The target was a transposase IS3/IS911 family protein: MTARKKYSKEFKLDAIALVVEQNYSQAEASRNLGINPNMLGRWIKEAENDDGLAFRGNGKLTPEQDEIRKLKAQVKRLEMEREILKKATVFFAKETK

The starting antibody Fv, numbered sequentially along each chain: VH: QVQLVQSGAEVKKPGASVKVSCKAFGYEFIAGYIHWVRQAPGQGLEWVGWIRPFRGITNYAQKFQGRVTMTRDTSISTAYMELSRLRSDDTAVYYCARLNLQNMYLDIWGQGTMVTVSS VL: DIQMTQSPSSVSASVGDRVTIACRASESISNKLNWYQQRPGKAPQLLIYAADKLESGVPSRFSGSGSGTDFTLTINSLQPEDFATYYCQQNYKYPFTFGGGTKLEIK

Backbone model:
């Protein structure tokens, strides 16, 4: 199974946040998330796509399907943010003793 | 083309609030970050904070904590900065700017919004 | 917060002169130092990032150097369009902080 090669837009944006918001290097962020640092670098570059087309991913959905998709994405984001904050907290605790 | 267009000048009395808008064009608004920087007349640049449109998460300079609120409406690619309990020393040009994610500098700036606080 | 101290606060110079502007951080910021140019009535524009990297389109007469706490911006052979205010800014940690600015005026 190759599930670890499939990353949502939300996961990519949250991974970028570790670098941008938490002052991790790309290497540190990649190591803590268990992802390829070259991949994280590409996601950062993709997020700055100046033609407004970064991270396209959804087709047309009914209102109910769209709401379910949004709620599922929100839950996943909150779970990932919690994990990122946990790892960042451990990292910064070591920085301060 | 990438650009940020801000709302027009505001004149306020002490104690009031002001809300400045910043509309983004030409890039994926939720993938980026909007920073706010102000400049009092004849003075230097002062960082106010940032908002991440994707989740609405914010980070404010301590000086503004409790008085500033940054929000966004992703459906119209617009960020907002609201400053409450205005004082005369809040008189400044307020800029929004996009963060360059690769090199962490402010690469696209709005034209600025003059906010004047006077009695 | 990391304080950024810029000197001088103003400089008077002639076209063709060489000018050096200093910026000091209150603690080490590695190479996480940007330089912006602001012309009167305009928003700032990036000149240099990562202490010594020129932004695309910036003339080669601009250069930056330094790491740690002490940084310089050098402008060789000043041109009329270079008369502006220059700011350093650290992006090592939040809050981002700017130097007080150096106003470069025509003599």
């Amino acid at each position: 199974m190759t599930a670890r090669k499939k990353y949502s837009k939300e996961f990519k944006l949250d991974a970028i946040a570790l670098v941008v918001e938490q002052n991790y290097s790309q290497a540190e962020a990649s190591r803590n998330l268990g992802i390829n640092p070259n991949m994280l670098g590409r996601w950062i570059k993709e997020a700055e796509n100046d033609d407004g087309l970064a991270f396209r991913g959804n087709g047309k959905l009914t209102p109910e399907q769209d709401e379910i998709r949004k709620l599922k994405a929100q839950v996943k984001r909150l779970e990932m943010e919690r994990e990122i904050l946990k790892k960042a907290t451990v990292f910064f605790a070591k920085e301060t003793k | 083309q990438v650009q940020l267009v801000q709302s027009g000048a505001e004149v306020k009395k002490p104690g009031a609030s002001v809300k400045v808008s910043c509309k983004a064009f030409g890039y994926e608004f939720i993938a980026g970050y909007i920073h706010w920087v102000r400049q009092a007349p004849g003075q230097g640049l002062e960082w106010v904070g940032w908002i991440r449109p994707f989740r609405g998460i914010t980070n404010y300079a301590q000086k503004f904590q409790g008085r500033v609120t940054m929000t966004r409406d992703t459906s119209i690619s617009t960020a907002y900065m609201e400053l409450s309990r205005l004082r005369s020393d809040d008189t400044a040009v307020y800029y929004c700017a996009r963060l360059n994610l690769q090199n962490m500098y402010l690469d696209i700036w709005g034209q600025g919004t003059m906010v004047t606080v006077s009695s | 917060d990391i304080q950024m101290t810029q000197s001088p606060s103003s400089v008077s110079a002639s076209v063709g002169d060489r000018v050096t502007i200093a910026c000091r951080a209150s603690e080490s910021i590695s190479n996480k130092l940007n330089w912006y140019q602001q012309r009167p009535g305009k928003a700032p524009q990036l000149l240099i990032y990562a202490a010594d990297k020129l932004e695309s389109g910036v003339p080669s007469r601009f250069s930056g150097s330094g790491s740690g706490t002490d940084f310089t911006l050098t402008i060789n052979s000043l041109q009329p369009e270079d008369f502006a205010t220059y700011y350093c800014q650290q992006n090592y940690k939040y809050p981002f902080t700017f130097g007080g600015g150096t106003k470069l005026e025509i003599k």

All structures and binding outcomes described here were computed, and none was measured.

The first round combined heavy Arg55Tyr and Gln102Ser. Heavy Arg55 had formed salt bridges with target Asp14 and Glu81, while heavy Gln102 lay against target Lys45 and hydrogen-bonded to Glu48. The variant ranked lower than the start, which remained the running best. It could not be placed reliably on the target, so the lost positive charge was only a possible cause.

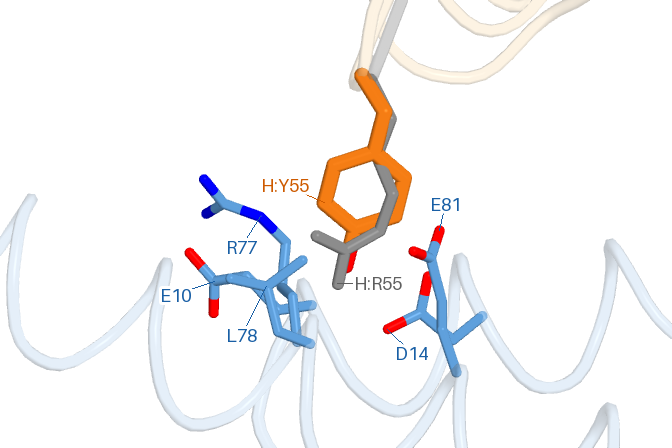
Heavy Arg55Tyr on the earlier pose near target Asp14 and Glu81, with the old side chain gray, the new one orange and target residues blue. Each close-up shows one of several predicted models, with close polar atoms joined by dashes; the text counts only contacts that most of the models share.

Round two paired heavy Arg55Tyr with heavy Arg52Gln. Arg52, in the same CDR-H2 loop, had bridged to target Asp14 and Glu21 and bonded to the Leu13 backbone. This design ranked far lower, with no dependable pose. Removing two positive charges facing acidic residues probably cost too much.

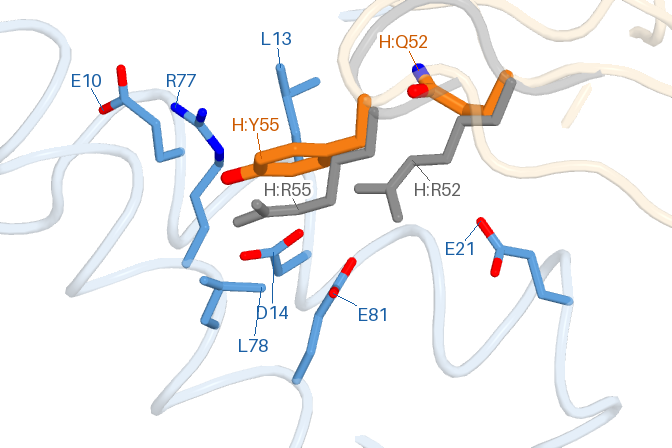
Heavy Arg55Tyr and Arg52Gln on the earlier pose, near target Leu13, Asp14 and Glu21.

Next came heavy Tyr27Thr and Met104Lys. The tyrosine had grazed target Asn49, Asp50 and Gly52, and the methionine, in CDR-H3, had rested on Val20. The pair ranked higher and became the running best. Heavy Lys104 kept that packing and added hydrogen bonds to target Asn23 and the Val19 backbone, while heavy Thr27 only brushed target Asp50. Lysine's greasy stem and polar tip may have suited the spot, though neither replacement was tested alone.

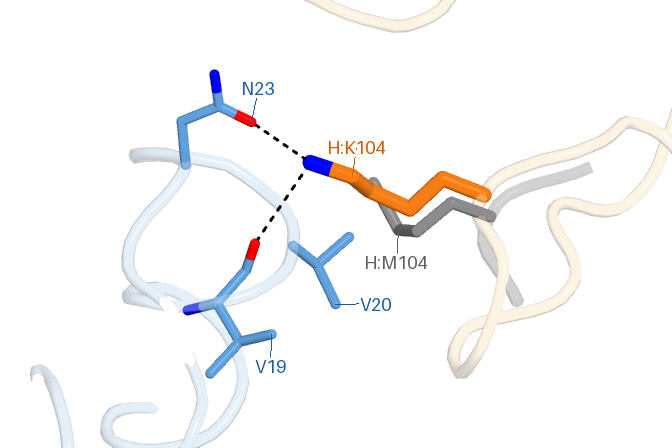
Heavy Met104Lys beside target Val19, Val20 and Asn23.

Round four tried heavy Tyr33Arg and Arg52Tyr. Heavy Tyr33 had packed against target Val20 and Glu21, hydrogen-bonding to the latter, and heavy Arg52 had held target Leu13 and Glu21. The result ranked far lower. No reliable pose emerged, perhaps because two partners of target Glu21 changed at once.

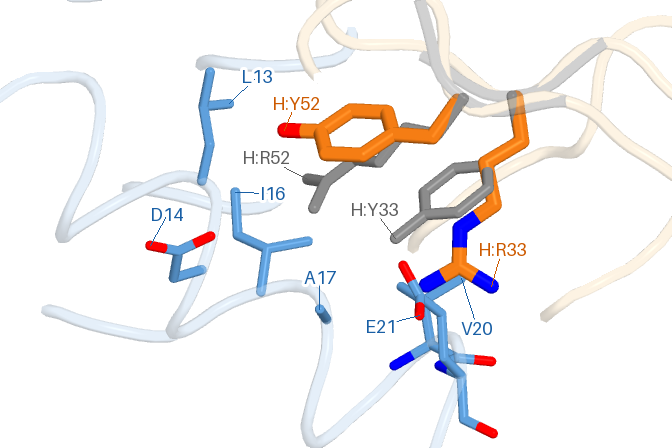
Heavy Tyr33Arg and Arg52Tyr on the earlier pose, near target Leu13, Val20 and Glu21.

In round five, heavy Glu28Met and Asn100Glu replaced a salt bridge partner of target Lys9 and a hydrogen bond partner of Glu48, respectively. The design ranked lower. The methionine settled against target Glu48 and Asp51, and the new glutamate sat close to Glu48, where like charges probably repelled.

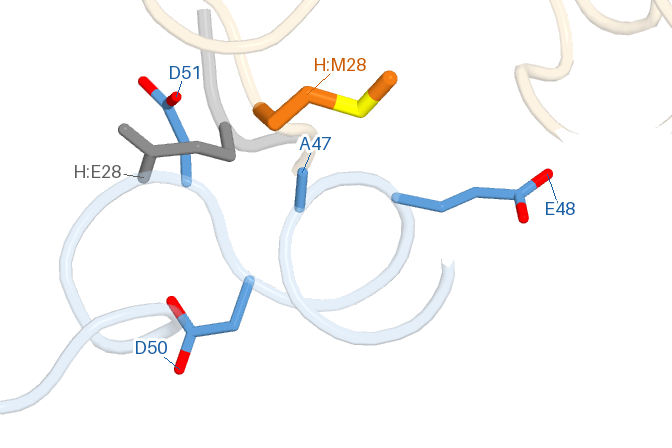
Heavy Glu28Met on the new pose, near target Glu48 and Asp51.

Round six brought heavy Arg52Met and Arg55His, at arginines that had paired with target Glu21 and Asp14, respectively. It ranked far lower and gave no trustworthy pose. As in round two, stripping positive charge from CDR-H2 was the likely trouble.

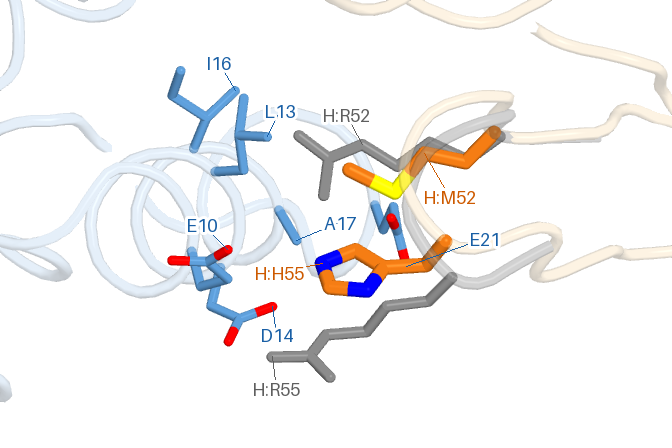
Heavy Arg52Met and Arg55His on the earlier pose, near target Asp14 and Glu21.

Heavy Arg98Ser and light Tyr94Leu followed. The arginine had only skimmed target Glu48, and the tyrosine Val20 and Glu21. This variant ranked far lower and could not be positioned with confidence. Such faint contacts did not explain the drop.

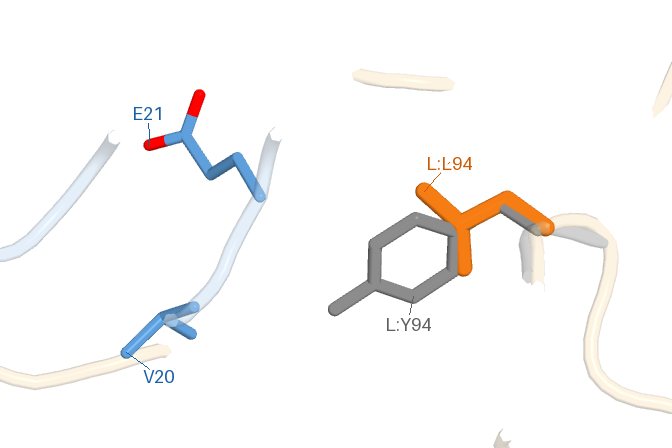
Light Tyr94Leu on the earlier pose, near target Val20 and Glu21.

Round eight made heavy Ala31Leu and Phe54Tyr. The alanine had sat against target Ala47, and the phenylalanine across Glu10, Leu13 and Asp14. Together they ranked lower. The leucine additionally reached target Leu13 and Phe55, but the tyrosine kept only Leu13, and heavy Glu28 lost its bridge to target Lys9. Extra bulk may have disturbed the fit.

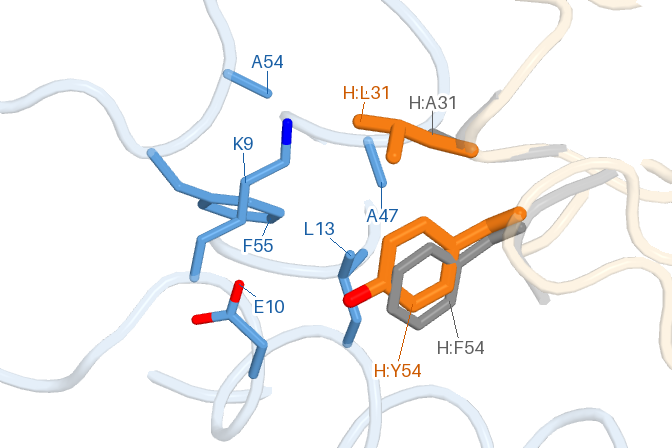
Heavy Ala31Leu and Phe54Tyr on the new pose, near target Leu13, Ala47 and Phe55.

Round nine joined heavy Glu28Leu to light Tyr94Trp. The glutamate had paired with target Lys9 and touched Ala54, while the tyrosine grazed Val20 and Glu21. The ranking came out lower. The tryptophan bonded to the target's Val20 backbone and leaned on Glu21, but the leucine made only glancing contacts, so losing the salt bridge may have outweighed the gain.

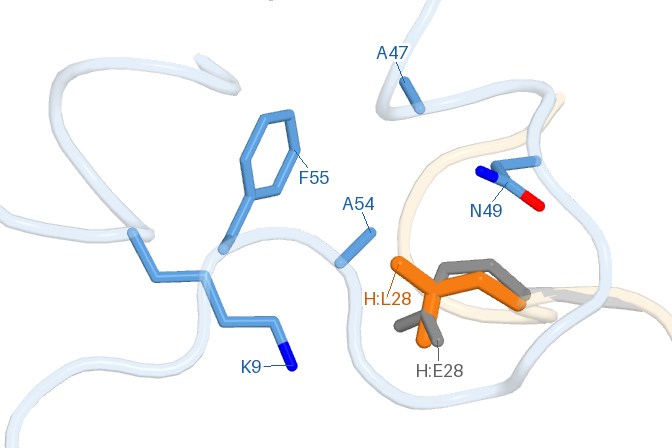
Heavy Glu28Leu on the new pose, near target Lys9 and Ala54.

Heavy Arg98Tyr and light Tyr92Lys made up round ten. The arginine had scarcely reached target Glu48, and the tyrosine's backbone had bonded to target Asn23. The design ranked far lower, without a credible pose. The contacts offered little explanation, although heavy Arg98 might have been supporting the shape of CDR-H3.

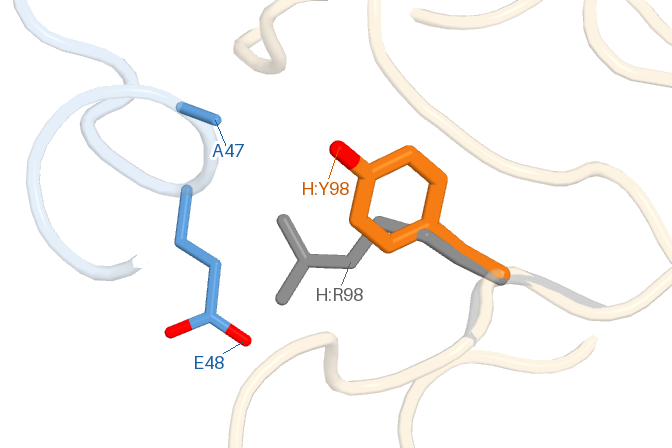
Heavy Arg98Tyr on the earlier pose, near target Ala47 and Glu48.

Round eleven introduced heavy Gly32Arg in CDR-H1 and Ile57Lys in CDR-H2, where neither old residue had steadily touched the target. It ranked higher, and both replacements were carried forward. In a shifted pose, the arginine formed salt bridges with target Glu48 and Asp50, and the lysine took over the bridge to target Glu21 from heavy Arg52. Matching both acidic patches probably helped, even though heavy Glu28 let go of target Lys9.

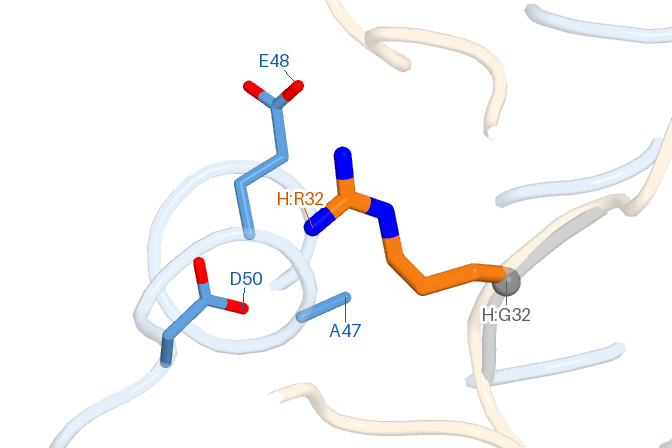
Heavy Gly32Arg on the new pose, near target Glu48 and Asp50.

Then came heavy Phe29Val and Tyr33Gly. The phenylalanine had no lasting target contact, whereas the tyrosine still engaged target Val20 and Glu21. This pair ranked far lower. The antibody adopted a different pose, with neither new residue steadily on the target, plausibly because glycine could supply neither the ring's packing nor its hydrogen bond.

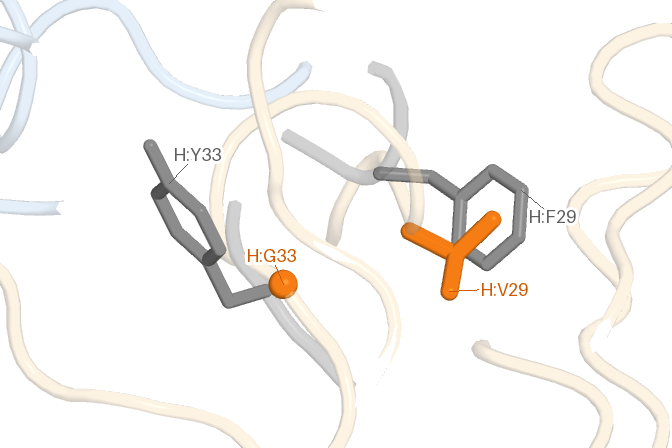
Heavy Tyr33Gly and Phe29Val on the new pose, with no target residue close enough to draw.

Round thirteen tested heavy Arg98Lys and Leu101Phe in CDR-H3. By then the arginine bridged to target Asp50, and the leucine nestled against Val20, Ala47 and Glu48. The variant ranked far lower. The phenylalanine reached target Ile16, Val20 and Ala47, but the lysine made no steady contact. Either charge alone could not stand in for arginine, or the ring fitted poorly, or perhaps both.

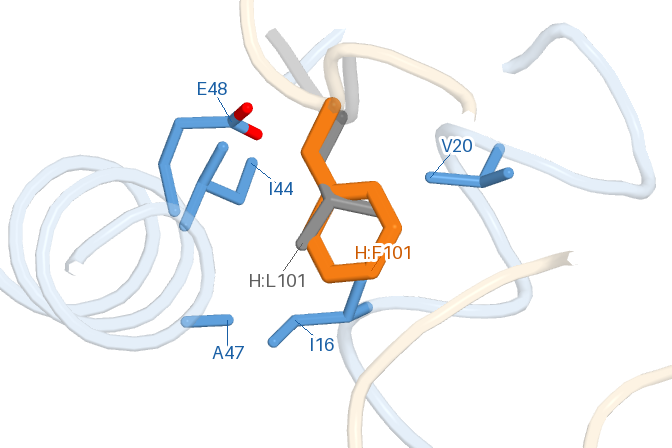
Heavy Leu101Phe on the new pose, near target Ile16, Val20 and Ala47.

In round fourteen the replacements were heavy Phe29Leu, at a residue without steady target contact, and heavy Arg52Val, at one that held target Leu13. The rank was about the same, so the running best stayed. The pose shifted, the leucine's backbone bonded to target Asp51, and the valine merely brushed Glu21. Heavy Arg52 may have mattered less once heavy Lys57 was pairing with target Glu21.

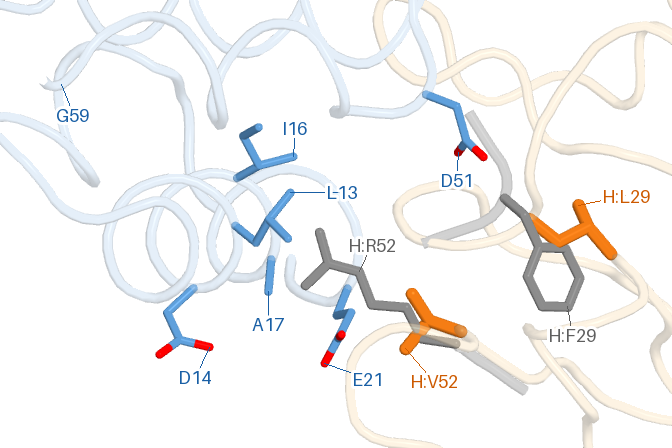
Heavy Arg52Val and Phe29Leu near target Leu13, Glu21 and Asp51.

Round fifteen combined heavy Arg52Ile and Arg98Tyr, whose arginines had engaged target Leu13 and Asp50, respectively. It ranked far lower. The pose moved, the isoleucine hardly met target Glu21, and the tyrosine found no steady partner. Heavy Val2 and Thr27 also lost target Asp50. Since the similar valine had been tolerated at heavy position 52, suspicion fell mainly on replacing heavy Arg98.

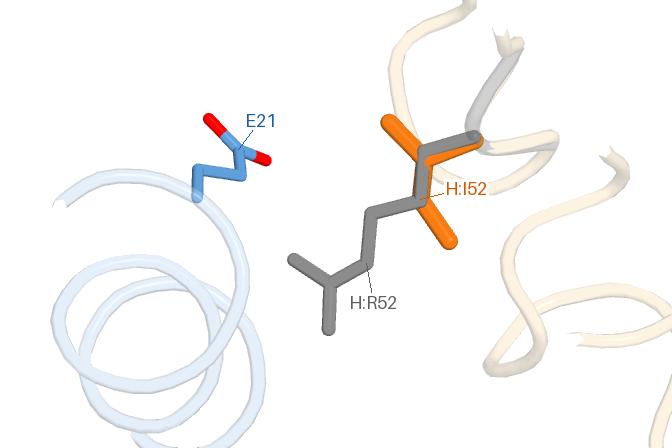
Heavy Arg52Ile on the new pose, near target Glu21.

Heavy Tyr33Lys and Phe54Ile came next. The tyrosine had covered target Val20 and Glu21, and the phenylalanine Glu10, Leu13 and Asp14. The design ranked far lower, and its placement was uncertain. Flat rings probably suited these helical surfaces in a way that a positive charge or a branched chain did not.

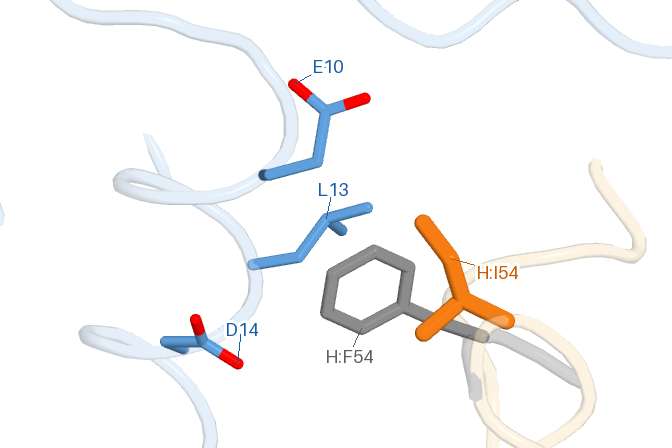
Heavy Phe54Ile on the earlier pose, near target Glu10, Leu13 and Asp14.

Round seventeen made heavy Ile30Tyr and Arg52Leu. The isoleucine had grazed target Leu13 and Phe55, and the arginine had packed against Leu13 and bonded to its backbone. The ranking was essentially unchanged, and neither was kept. The tyrosine spread over target Lys9, Leu13, Arg56 and Gly57, while the leucine only skimmed Glu21, so gains and losses may have cancelled.

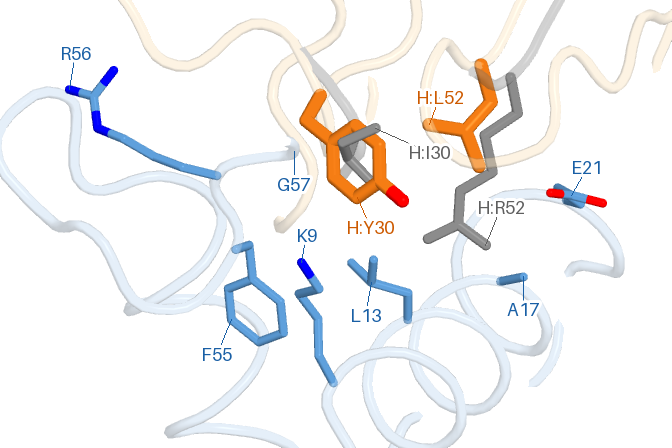
Heavy Ile30Tyr and Arg52Leu near target Lys9, Leu13, Glu21 and Arg56.

Round eighteen tried heavy Glu28Asp and Gln102Ser. The glutamate had come to rest on target Phe55, bonding to the Arg56 backbone, and the glutamine only brushed target Ile44, Lys45 and Glu48. The pair ranked higher and became the running best. The aspartate restored the salt bridge to target Lys9, and the serine bonded to Glu48 through backbone and side chain, although heavy Arg32 lost its bridge there. Shorter side chains may have suited the shifted pose. The same serine had been part of the lower-ranking pair in round one, so its own contribution remained unclear.

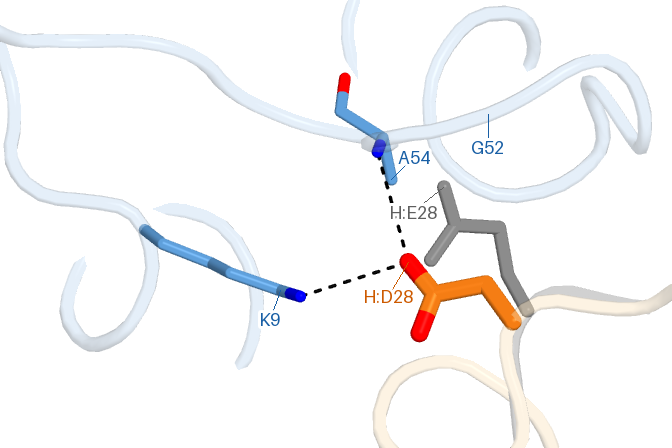
Heavy Glu28Asp on the new pose, near target Lys9, Gly52 and Ala54.

That design was the best overall, carrying heavy Tyr27Thr, Glu28Asp, Gly32Arg, Ile57Lys, Gln102Ser and Met104Lys. It ranked far higher than the start, with moderate confidence in its predicted interface.

Its sequence was: VH: QVQLVQSGAEVKKPGASVKVSCKAFGTDFIARYIHWVRQAPGQGLEWVGWIRPFRGKTNYAQKFQGRVTMTRDTSISTAYMELSRLRSDDTAVYYCARLNLSNKYLDIWGQGTMVTVSS VL: DIQMTQSPSSVSASVGDRVTIACRASESISNKLNWYQQRPGKAPQLLIYAADKLESGVPSRFSGSGSGTDFTLTINSLQPEDFATYYCQQNYKYPFTFGGGTKLEIK

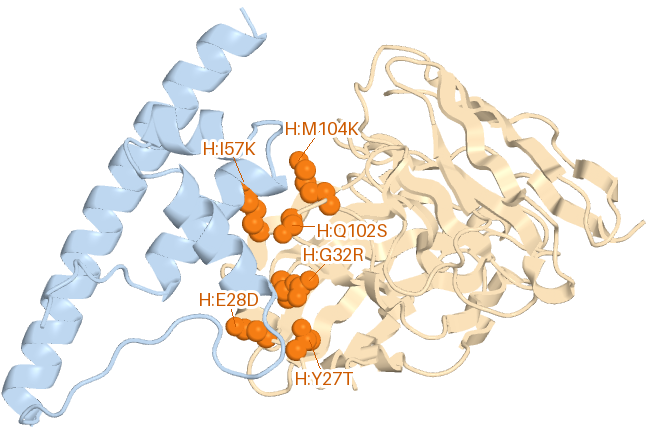
The whole final complex, with the target pale blue, the binder pale orange and side chains that differ from the start as orange spheres.

So what did this target want? Replacements always came in pairs, so lessons about single positions were inferences. The predictions favored positive charges facing its acids: heavy Arg55 at target Asp14, heavy Lys57 at target Glu21, and heavy Arg32 and Arg98 at target Asp50. Target Lys9 called for the reverse, a short acid at heavy 28.

For packing, they favored heavy Tyr33 and Leu101 around target Val20, heavy Phe54 on target Leu13, and a small heavy Ala31 against target Ala47. Hydrogen bonds completed the fit, from heavy Asn100 and Ser102 to target Glu48, heavy Thr27 to target Asp50, heavy Lys104 to the target's Val19 backbone, and the light Tyr92 backbone to target Asn23.

The predictions disfavored an acid beside target Glu48, a hydrophobic residue at heavy 28, loss of the heavy Tyr33 ring, and every replacement tried for heavy Arg98, even lysine. Heavy Arg52 appeared dispensable only after a nearby lysine had taken over its salt bridge.